Interviewer: What is the target?

Designer: A putative MarR-family transcriptional regulator from Roseobacter, possibly just one domain of it.

Interviewer: Its sequence is: MDDATGSDQPQDRRLRAERYHLQSQVGFQLRVASQIAIEQFSQVYADDAETAKITTSQFAVLAVLWEASDLSQKELARRTSMDMPTLNGLLKRLLSKGLVTIATSRADKRYRVINLTDTGRALAERLRARGHLVTERVLQPLSDKEQTELGQLLTRLIQGHRG

The starting binder, a 90-residue minibinder, is: DDDEILTADEIEAELEKLVKDFLKSKSENFDPEEDSDVVNFLANQMLEIIKKSSSGGITKRELRRIFSENQPELQQQLALYYDFFNGDDD

Predicted structure:
């Protein structure tokens, strides 16, 4: 066992492991920053029983539906950057809560569309009214200039991968 | 009993029961725990109909009558629900 042959020596594997530092990898940093954003979201909305029940993913769906009507599943998945199984699970939850509804598209009867209910629209509006507080709390450690630069860099990163 | 005005919680409980019975009558494979989302969806549809039909309180007898009268609409909504989530296969 100790006499294993080959070019990949234990010391070489150790040195490569020591050069990789997880805390400085941008992918890990983005995951931690995303978790911080989720925590700030929860704190901002915790004082209202209805908003406290809403996750960040559910808010994203409600917000897109507030901005645009008569969206199909595929269009909604695209706008929220969710895969279809994830979105469908969220949609079943939102339907169950009476926040969204399904109808046949008026433009093309072959398609089904999803819209906010009156209850869902009212909740989306309440969430949107305080959404700026979440952003402000997340970005608070940064200067105004750094906040603008971070937003620009993130936009470029995302657009570079979405085309 | 059936002629007393229901509270909001009692309305929700009765609707859940009626919807479960309706779904059981429409599907041999109905599972109350696995299908709870569709139960809640249909119950919300009925709650909206009841709100439009009654500006005051509602009795258990009235709620059951309104439910029976609106089963064709519930069937339509059930078909939309399943078509929506099964559209990729069709």
């Amino acid at each position: 066992m100790d006499d294993a042959t080959g070019s990949d020596q234990p010391q070489d594997r150790r040195l490569r492991a020591e050069r990789y530092h997880l805390q400085s990898q941008v992918g890990f940093q983005l995951r931690v920053a995303s978790q911080i954003a989720i925590e700030q979201f929860s704190q901002v909305y915790a004082d209202d029983a209805e908003t406290a029940k809403i996750t960040t993913s559910q808010f994203a769906v409600l917000a897109v539906l507030w901005e645009a009507s008569d969206l199909s599943q595929k269009e909604l998945a695209r706008r929220t950057s969710m895969d279809m199984p994830t979105l469908n699970g969220l949609l079943k939850r939102l339907l169950s809560k009476g926040l969204v509804t399904i109808a046949t598209s008026r433009a093309d009867k072959r398609y089904r569309v999803i819209n906010l209910t009156d209850t869902g629209r009212a909740l989306a509006e309440r969430l949107r009214a305080r959404g700026h507080l979440v952003t402000e709390r997340v970005l608070q450690p940064l200067s105004d200039k750094e906040q603008t630069e971070l937003g620009q860099l993130l936009t470029r990163l995302i657009q570079g991968h979405r085309g | 009993d059936d002629d007393e005005i229901l509270t909001a919680d009692e309305i929700e409980a009765e609707l859940e029961k009626l919807v479960k019975d309706f779904l059981k009558s429409k599907s041999e494979n109905f599972d109350p725990e696995e299908d709870s989302d569709v139960v809640n969806f249909l119950a919300n549809q009925m709650l909206e109909i009841i709100k439009k039909s009654s500006s005051g309180g509602i009795t258990k007898r009235e709620l059951r009558r309104i439910f029976s009268e609106n089963q064709p609409e519930l069937q339509q909504q059930l078909a939309l629900y399943y078509d929506f989530f099964n559209g990729d296969d069709d």

Where do they meet?

Designer: The binder's second and third helices face the target's helical Leu91 and Leu95 and strand residues Ile102 and Ile114. Around this hydrophobic patch lie its Gln73, Lys92, Ser96 and Arg112. All structures and binding outcomes here are computed, not measured.

Interviewer: The first step is Phe84Tyr with Phe85Leu. The binder's Phe84 touches the target's Gln73, Leu91, Ile102, Arg112 and Ile114, while Phe85 touches Asn88, Leu91, Lys92 and Leu95. Would the mutant hold on more firmly?

Designer: No, far less firmly, the model predicts. No reliable pose emerges. Adding a hydroxyl and removing a ring may both disturb the hydrophobic fit, but their effects can't be separated.

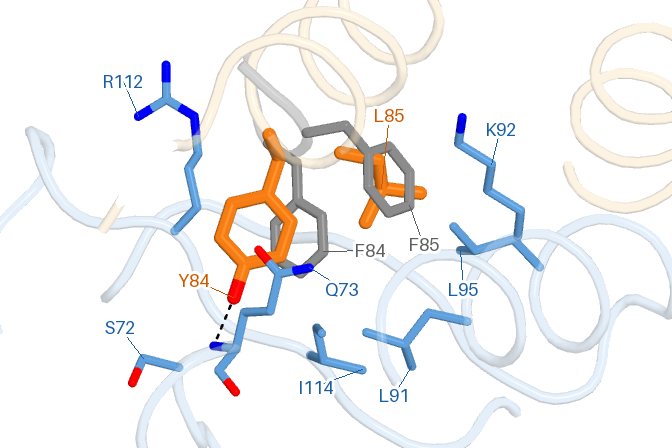
Phe84Tyr and Phe85Leu near the target's Gln73, Leu91 and Leu95, with old side chains gray, new ones orange and target residues blue. These views use one predicted model apiece and draw its polar contacts as dashes; the text counts only contacts that most of the models share.

Interviewer: Next come Asp83Met and Phe84Ala. Asp83 forms a salt bridge with the target's Arg112, and Phe84 supplements its packing with a backbone hydrogen bond to Gln73. Does this variant bind more tightly?

Designer: No, predicted binding is essentially unchanged, so we keep the start. Met83 lies against Arg112 and makes a backbone hydrogen bond with it. Ala84 keeps only the Gln73 bond. Either the ring is dispensable or methionine compensates for it.

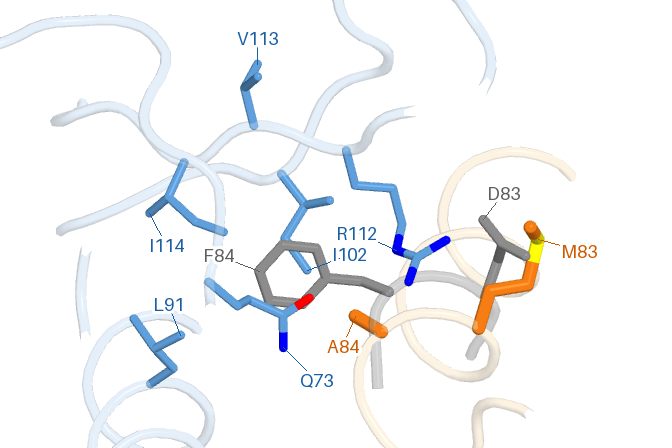
Phe84Ala and Asp83Met with the target's Gln73, Ile102 and Arg112.

Interviewer: Asp37 rests against the target's Ser96, and Phe85 against Leu91 and Leu95. Is Asp37Tyr with Phe85Thr favourable or unfavourable?

Designer: Strongly unfavourable in the prediction, with no trustworthy placement. Small, polar threonine probably covers those leucines poorly, though the bulky Tyr37 could also contribute.

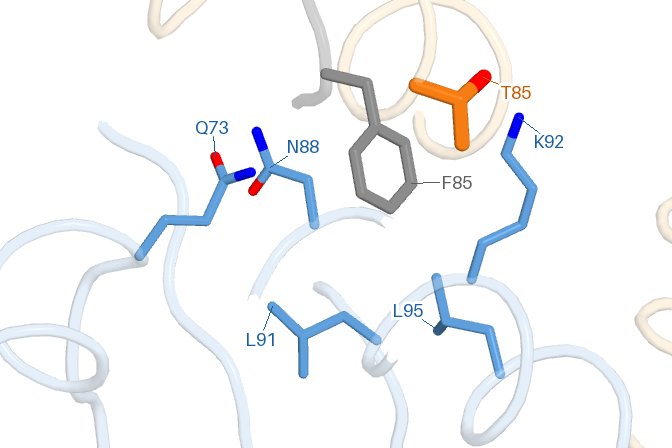
Phe85Thr beside the target's Leu91, Lys92 and Leu95.

Interviewer: Take Asp37Glu with Phe84Glu, replacing the Ser96 contact and the ring against the target's Ile102 and Ile114. Does that retain, exceed or fall short of the running best's binding?

Designer: It is predicted to fall far short, and its position is uncertain. Burying a carboxylate among hydrophobic residues is costly, so I suspect Glu84, without clearing Glu37.

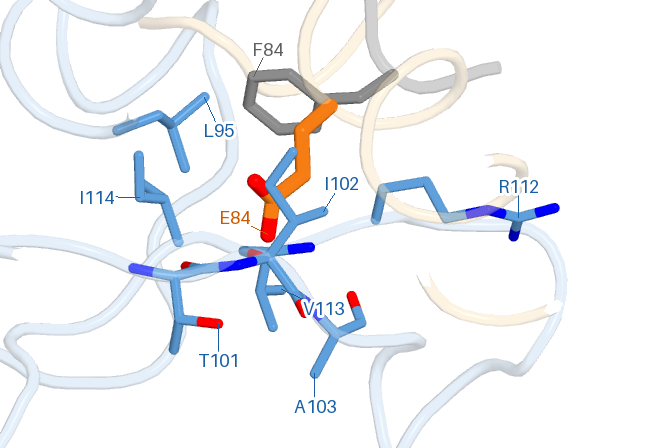
Phe84Glu, laid onto the earlier pose, near the target's Ile102, Arg112 and Ile114.

Interviewer: Tyr81 touches the target's Leu95, beside the patch that Phe84 and Phe85 cover. Would Tyr81Phe, Phe84Leu and Phe85Trp give a firmer hold?

Designer: No, the predicted hold is weaker. Phe81 still meets Leu95, and Leu84 touches Gln73, Leu91, Lys92 and Ile102, but Trp85 reaches only Lys92. The hydrogen bonds from binder residues 84 and 40, to Gln73 and Ser96 respectively, disappear. Tryptophan may be too large for phenylalanine's place.

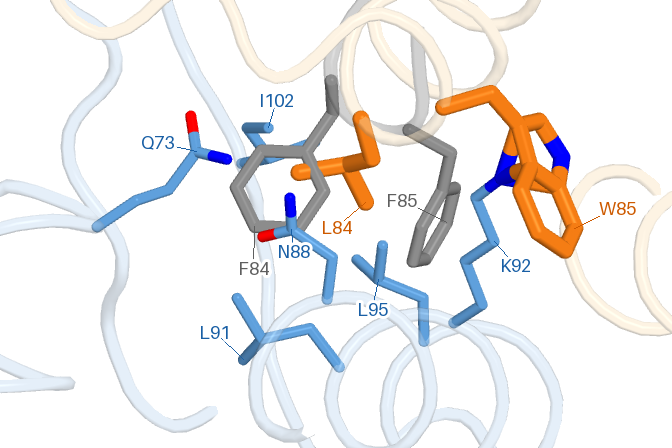
Phe84Leu and Phe85Trp near the target's Leu91, Lys92 and Ile102, with the old binder laid onto the new pose.

Interviewer: Now Asn40Thr, Phe84Ser and Phe85Tyr. Asn40 hydrogen-bonds to the target's Ser96, and both phenylalanines touch Leu91. Is binding tighter?

Designer: No, it is predicted to be much weaker, without a dependable pose. Threonine might not reach Ser96, and the other mutations bring hydroxyls to a greasy surface. Any of them could matter.

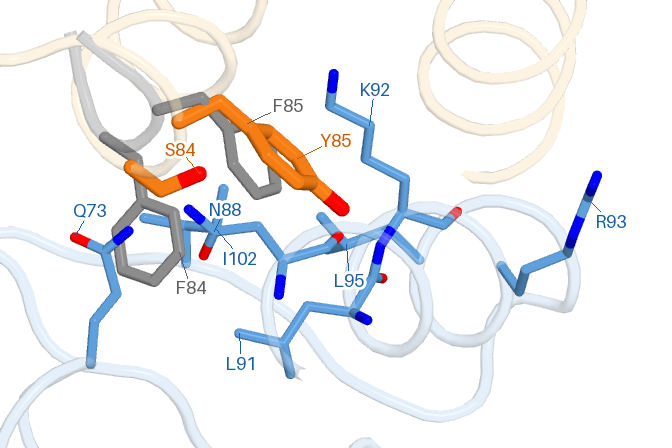
Phe84Ser and Phe85Tyr, laid onto the earlier pose, by the target's Gln73, Leu91 and Leu95.

Interviewer: How do you rate Leu80Met with Phe85Leu? Leu80 leans on the target's Arg112, and Phe85 on the helix carrying Leu91 and Leu95.

Designer: Very unfavourable, by prediction. The model can't settle on a complex. Both replacements are hydrophobic, which suggests shape matters too. Leu85 has now appeared in both this loss and the first, though never alone.

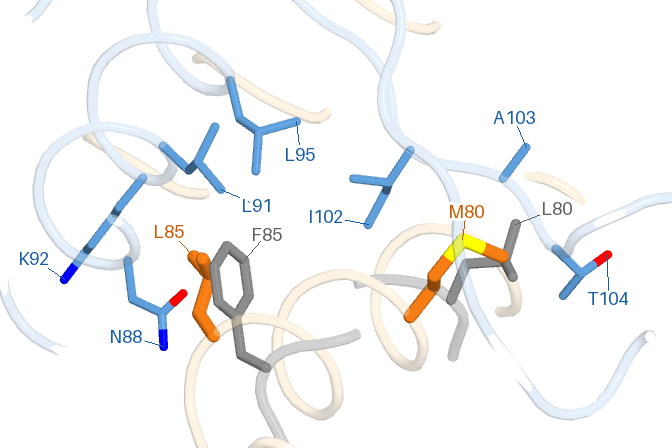
Phe85Leu and Leu80Met with the target's Leu91, Leu95 and Ile102.

Interviewer: Consider Phe41Tyr, Asp83Glu and Phe84Met. Phe41 touches the target's Leu95, Asp83 pairs with Arg112, and Phe84 sits against Leu91, Ile102 and Ile114. How does this compare with the running best?

Designer: It exceeds it in predicted binding and becomes the running best. Tyr41 keeps Leu95, adds Ile102, and hydrogen-bonds to Thr101 and the Ile102 backbone. Glu83 preserves the salt bridge, and Met84 keeps the old contacts except Leu91. The binder's Tyr81 gains Ile102, although its Glu48 nears the target's like-charged Asp118. Tyrosine's new bonds plausibly help, but no variant isolates them.

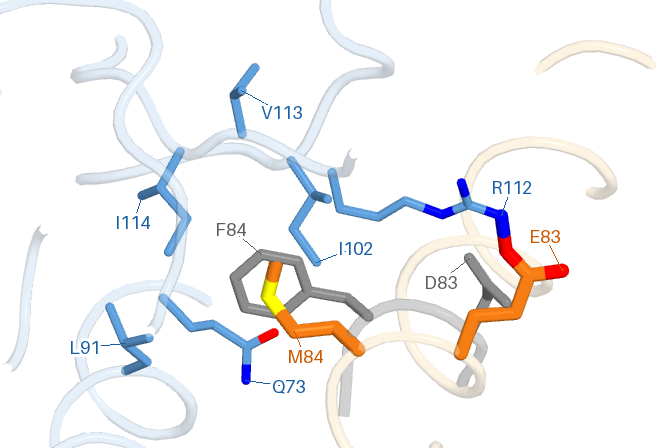
Phe84Met and Asp83Glu with the target's Gln73, Ile102, Arg112 and Ile114.

Interviewer: On that design, Asp37 touches the target's Ser96, while Asn44 bonds to the Ser96 backbone and touches Gly98. Would Asp37Gln with Asn44His grip more firmly?

Designer: Yes, more firmly in the model, and both carry forward. Gln37 reaches Lys92 as well as Ser96. His44 keeps asparagine's contacts and adds Lys97. Together they seem to cover more of this helix end without sacrificing the hydrogen bond.

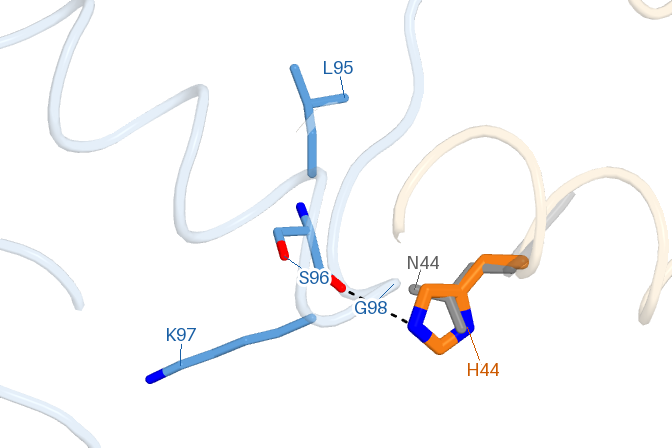
Asn44His beside the target's Ser96, Lys97 and Gly98.

Interviewer: In the running best, Gln45 hydrogen-bonds to the target's Thr101, and Ala79 has no lasting contact. Do Gln45Glu and Ala79Arg tighten binding?

Designer: Yes, predicted binding is tighter, making this the running best. Glu45 keeps the Thr101 bond, and Arg79 has no lasting partner either. A carboxylate may accept that bond better, but the contacts don't explain the gain.

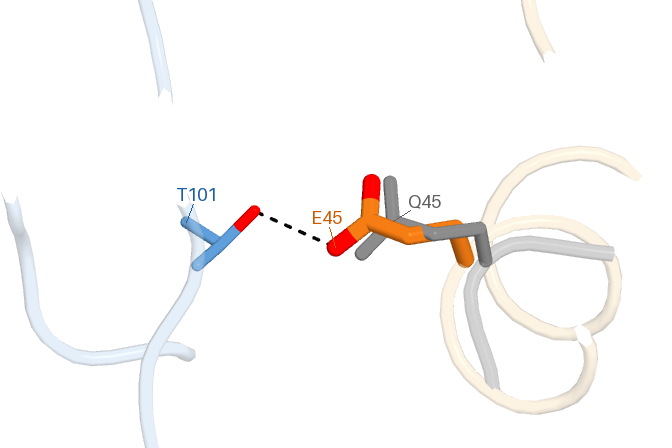
Gln45Glu beside the target's Thr101.

Interviewer: Asn40 bonds to the target's Ser96 and Glu45 to Thr101, while Leu80 now touches Ile102, Ala103 and Arg112. Are Asn40Tyr, Glu45Asp and Leu80Gln favourable together?

Designer: They are predicted to be highly unfavourable, leaving no credible pose. Tyrosine may crowd Ser96, aspartate may be too short for Thr101, and glutamine makes a hydrophobic contact polar. Their shares are unknown.

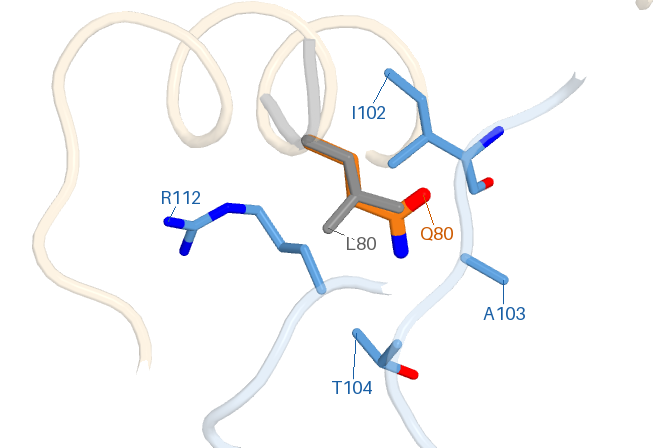
Leu80Gln, laid onto the earlier pose, near the target's Ile102, Ala103 and Arg112.

Interviewer: What about Gly57Lys with Met84Leu? Gly57 lies in a loop without a persistent contact, and Met84 touches the target's Gln73, Ile102, Arg112 and Ile114. Is binding retained, exceeded or reduced?

Designer: Retained, the prediction says, so the running best stands. Lys57 finds no regular partner. Leu84 loses Ile114 but keeps the rest, including the backbone bond to Gln73. That hints that leucine was not the main problem when it accompanied Trp85.

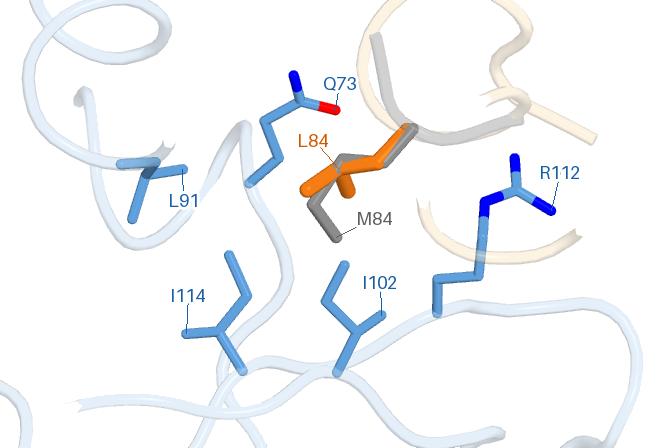
Met84Leu with the target's Gln73, Ile102, Arg112 and Ile114.

Interviewer: Neither Lys52 nor Glu73 of the binder consistently touches the target. Would Lys52Arg and Glu73Lys strengthen the hold?

Designer: No, the predicted hold is about as firm as before, and neither is kept. The new residues also stay clear, which probably explains why even a charge reversal matters little.

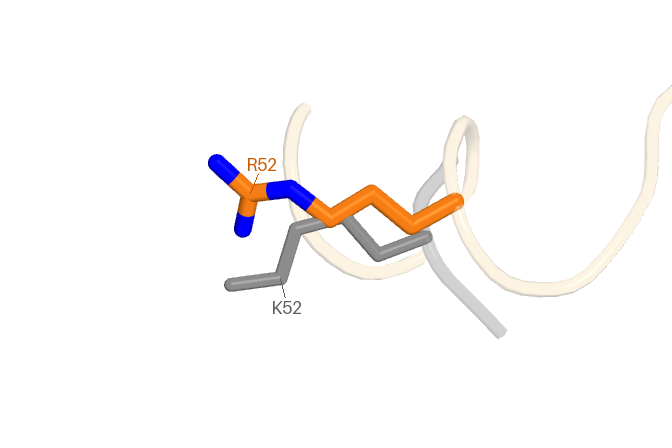
Lys52Arg, with no target residue close enough to be drawn.

Interviewer: Then Tyr41Trp and His44Tyr. Tyr41 touches the target's Leu95 and Ile102 and bonds to the Ile102 backbone. His44 touches Lys97 and Gly98 and bonds to the Ser96 backbone. Does this bind more tightly?

Designer: No, far more weakly, according to the model. Trp41 keeps its packing and Tyr44 meets Gly98 and Thr117, but both backbone bonds vanish. The binder's Asn40 also loses its Ser96 bond, and Tyr81 loses Ile102. The larger rings apparently disrupt the polar fit.

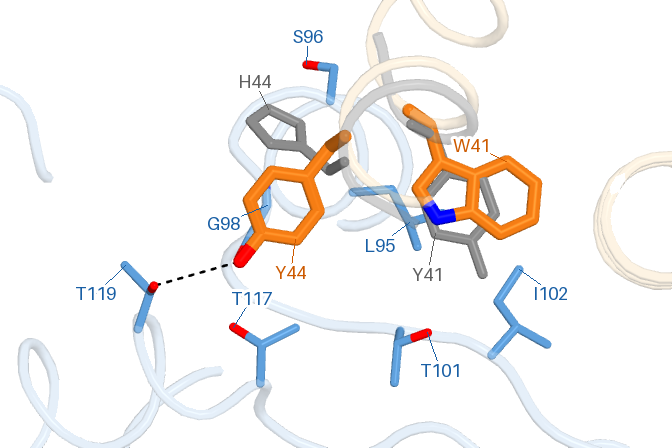
Tyr41Trp and His44Tyr with the target's Leu95, Ser96, Gly98, Ile102 and Thr117.

Interviewer: Leu80 touches the target's Ile102, Ala103 and Arg112, Glu83 pairs with Arg112, and Phe85 covers Leu91 and Leu95. Is the combination of Leu80Ala, Glu83Asp and Phe85Ala favourable?

Designer: It is predicted to be severely unfavourable, with no convincing pose. Aspartate made the salt bridge in the starting design, so the hydrophobic surface lost to the alanines is the likelier cause.

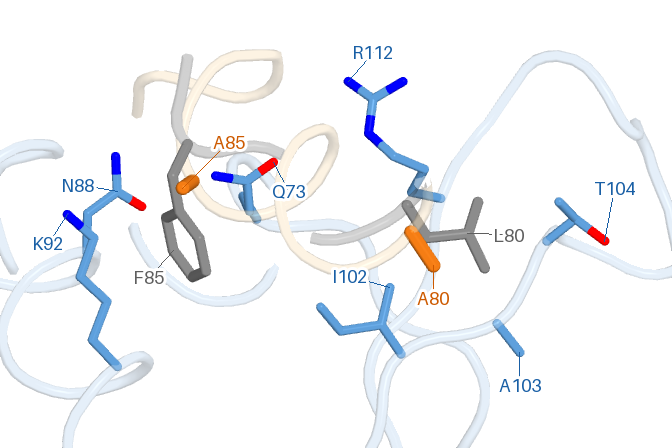
Phe85Ala and Leu80Ala, laid onto the earlier pose, near the target's Lys92, Ile102 and Arg112.

Interviewer: Which design is best overall?

Designer: The one carrying Asp37Gln, Phe41Tyr, Asn44His, Gln45Glu, Ala79Arg, Asp83Glu and Phe84Met. Its interface is confidently modelled, and its predicted binding is far better than the start's. Its sequence is: DDDEILTADEIEAELEKLVKDFLKSKSENFDPEEDSQVVNYLAHEMLEIIKKSSSGGITKRELRRIFSENQPELQQQLRLYYEMFNGDDD

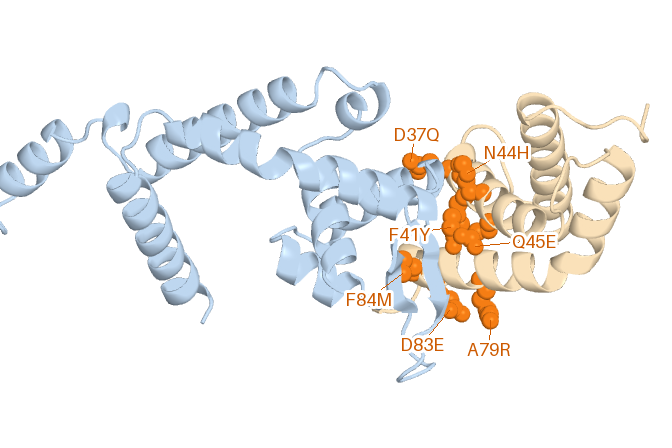
The whole final complex, target pale blue and binder pale orange, with side chains that differ from the start as orange spheres.

Interviewer: So what does this target want from a binder?

Designer: The predictions favor hydrophobic cover for its Leu91, Leu95 and Ile102, supplied by the binder's Leu80, Tyr81, Met84 and Phe85. Every variant replacing Phe85 or Leu80 fares worse, though always alongside other mutations. Position 84 looks more forgiving, accepting methionine, leucine or, with Met83, alanine, while its backbone bonds to the target's Gln73.

Around that core, they favor well-fitted polar groups on the binder: Tyr41 bonding to the Ile102 backbone, Asn40 and His44 to Ser96, and Glu45 to Thr101, with Gln37 reaching Lys92 and Glu83 pairing with Arg112. They argue against polar side chains at binder positions 80, 84 and 85, and against larger rings at 41 and 44 together.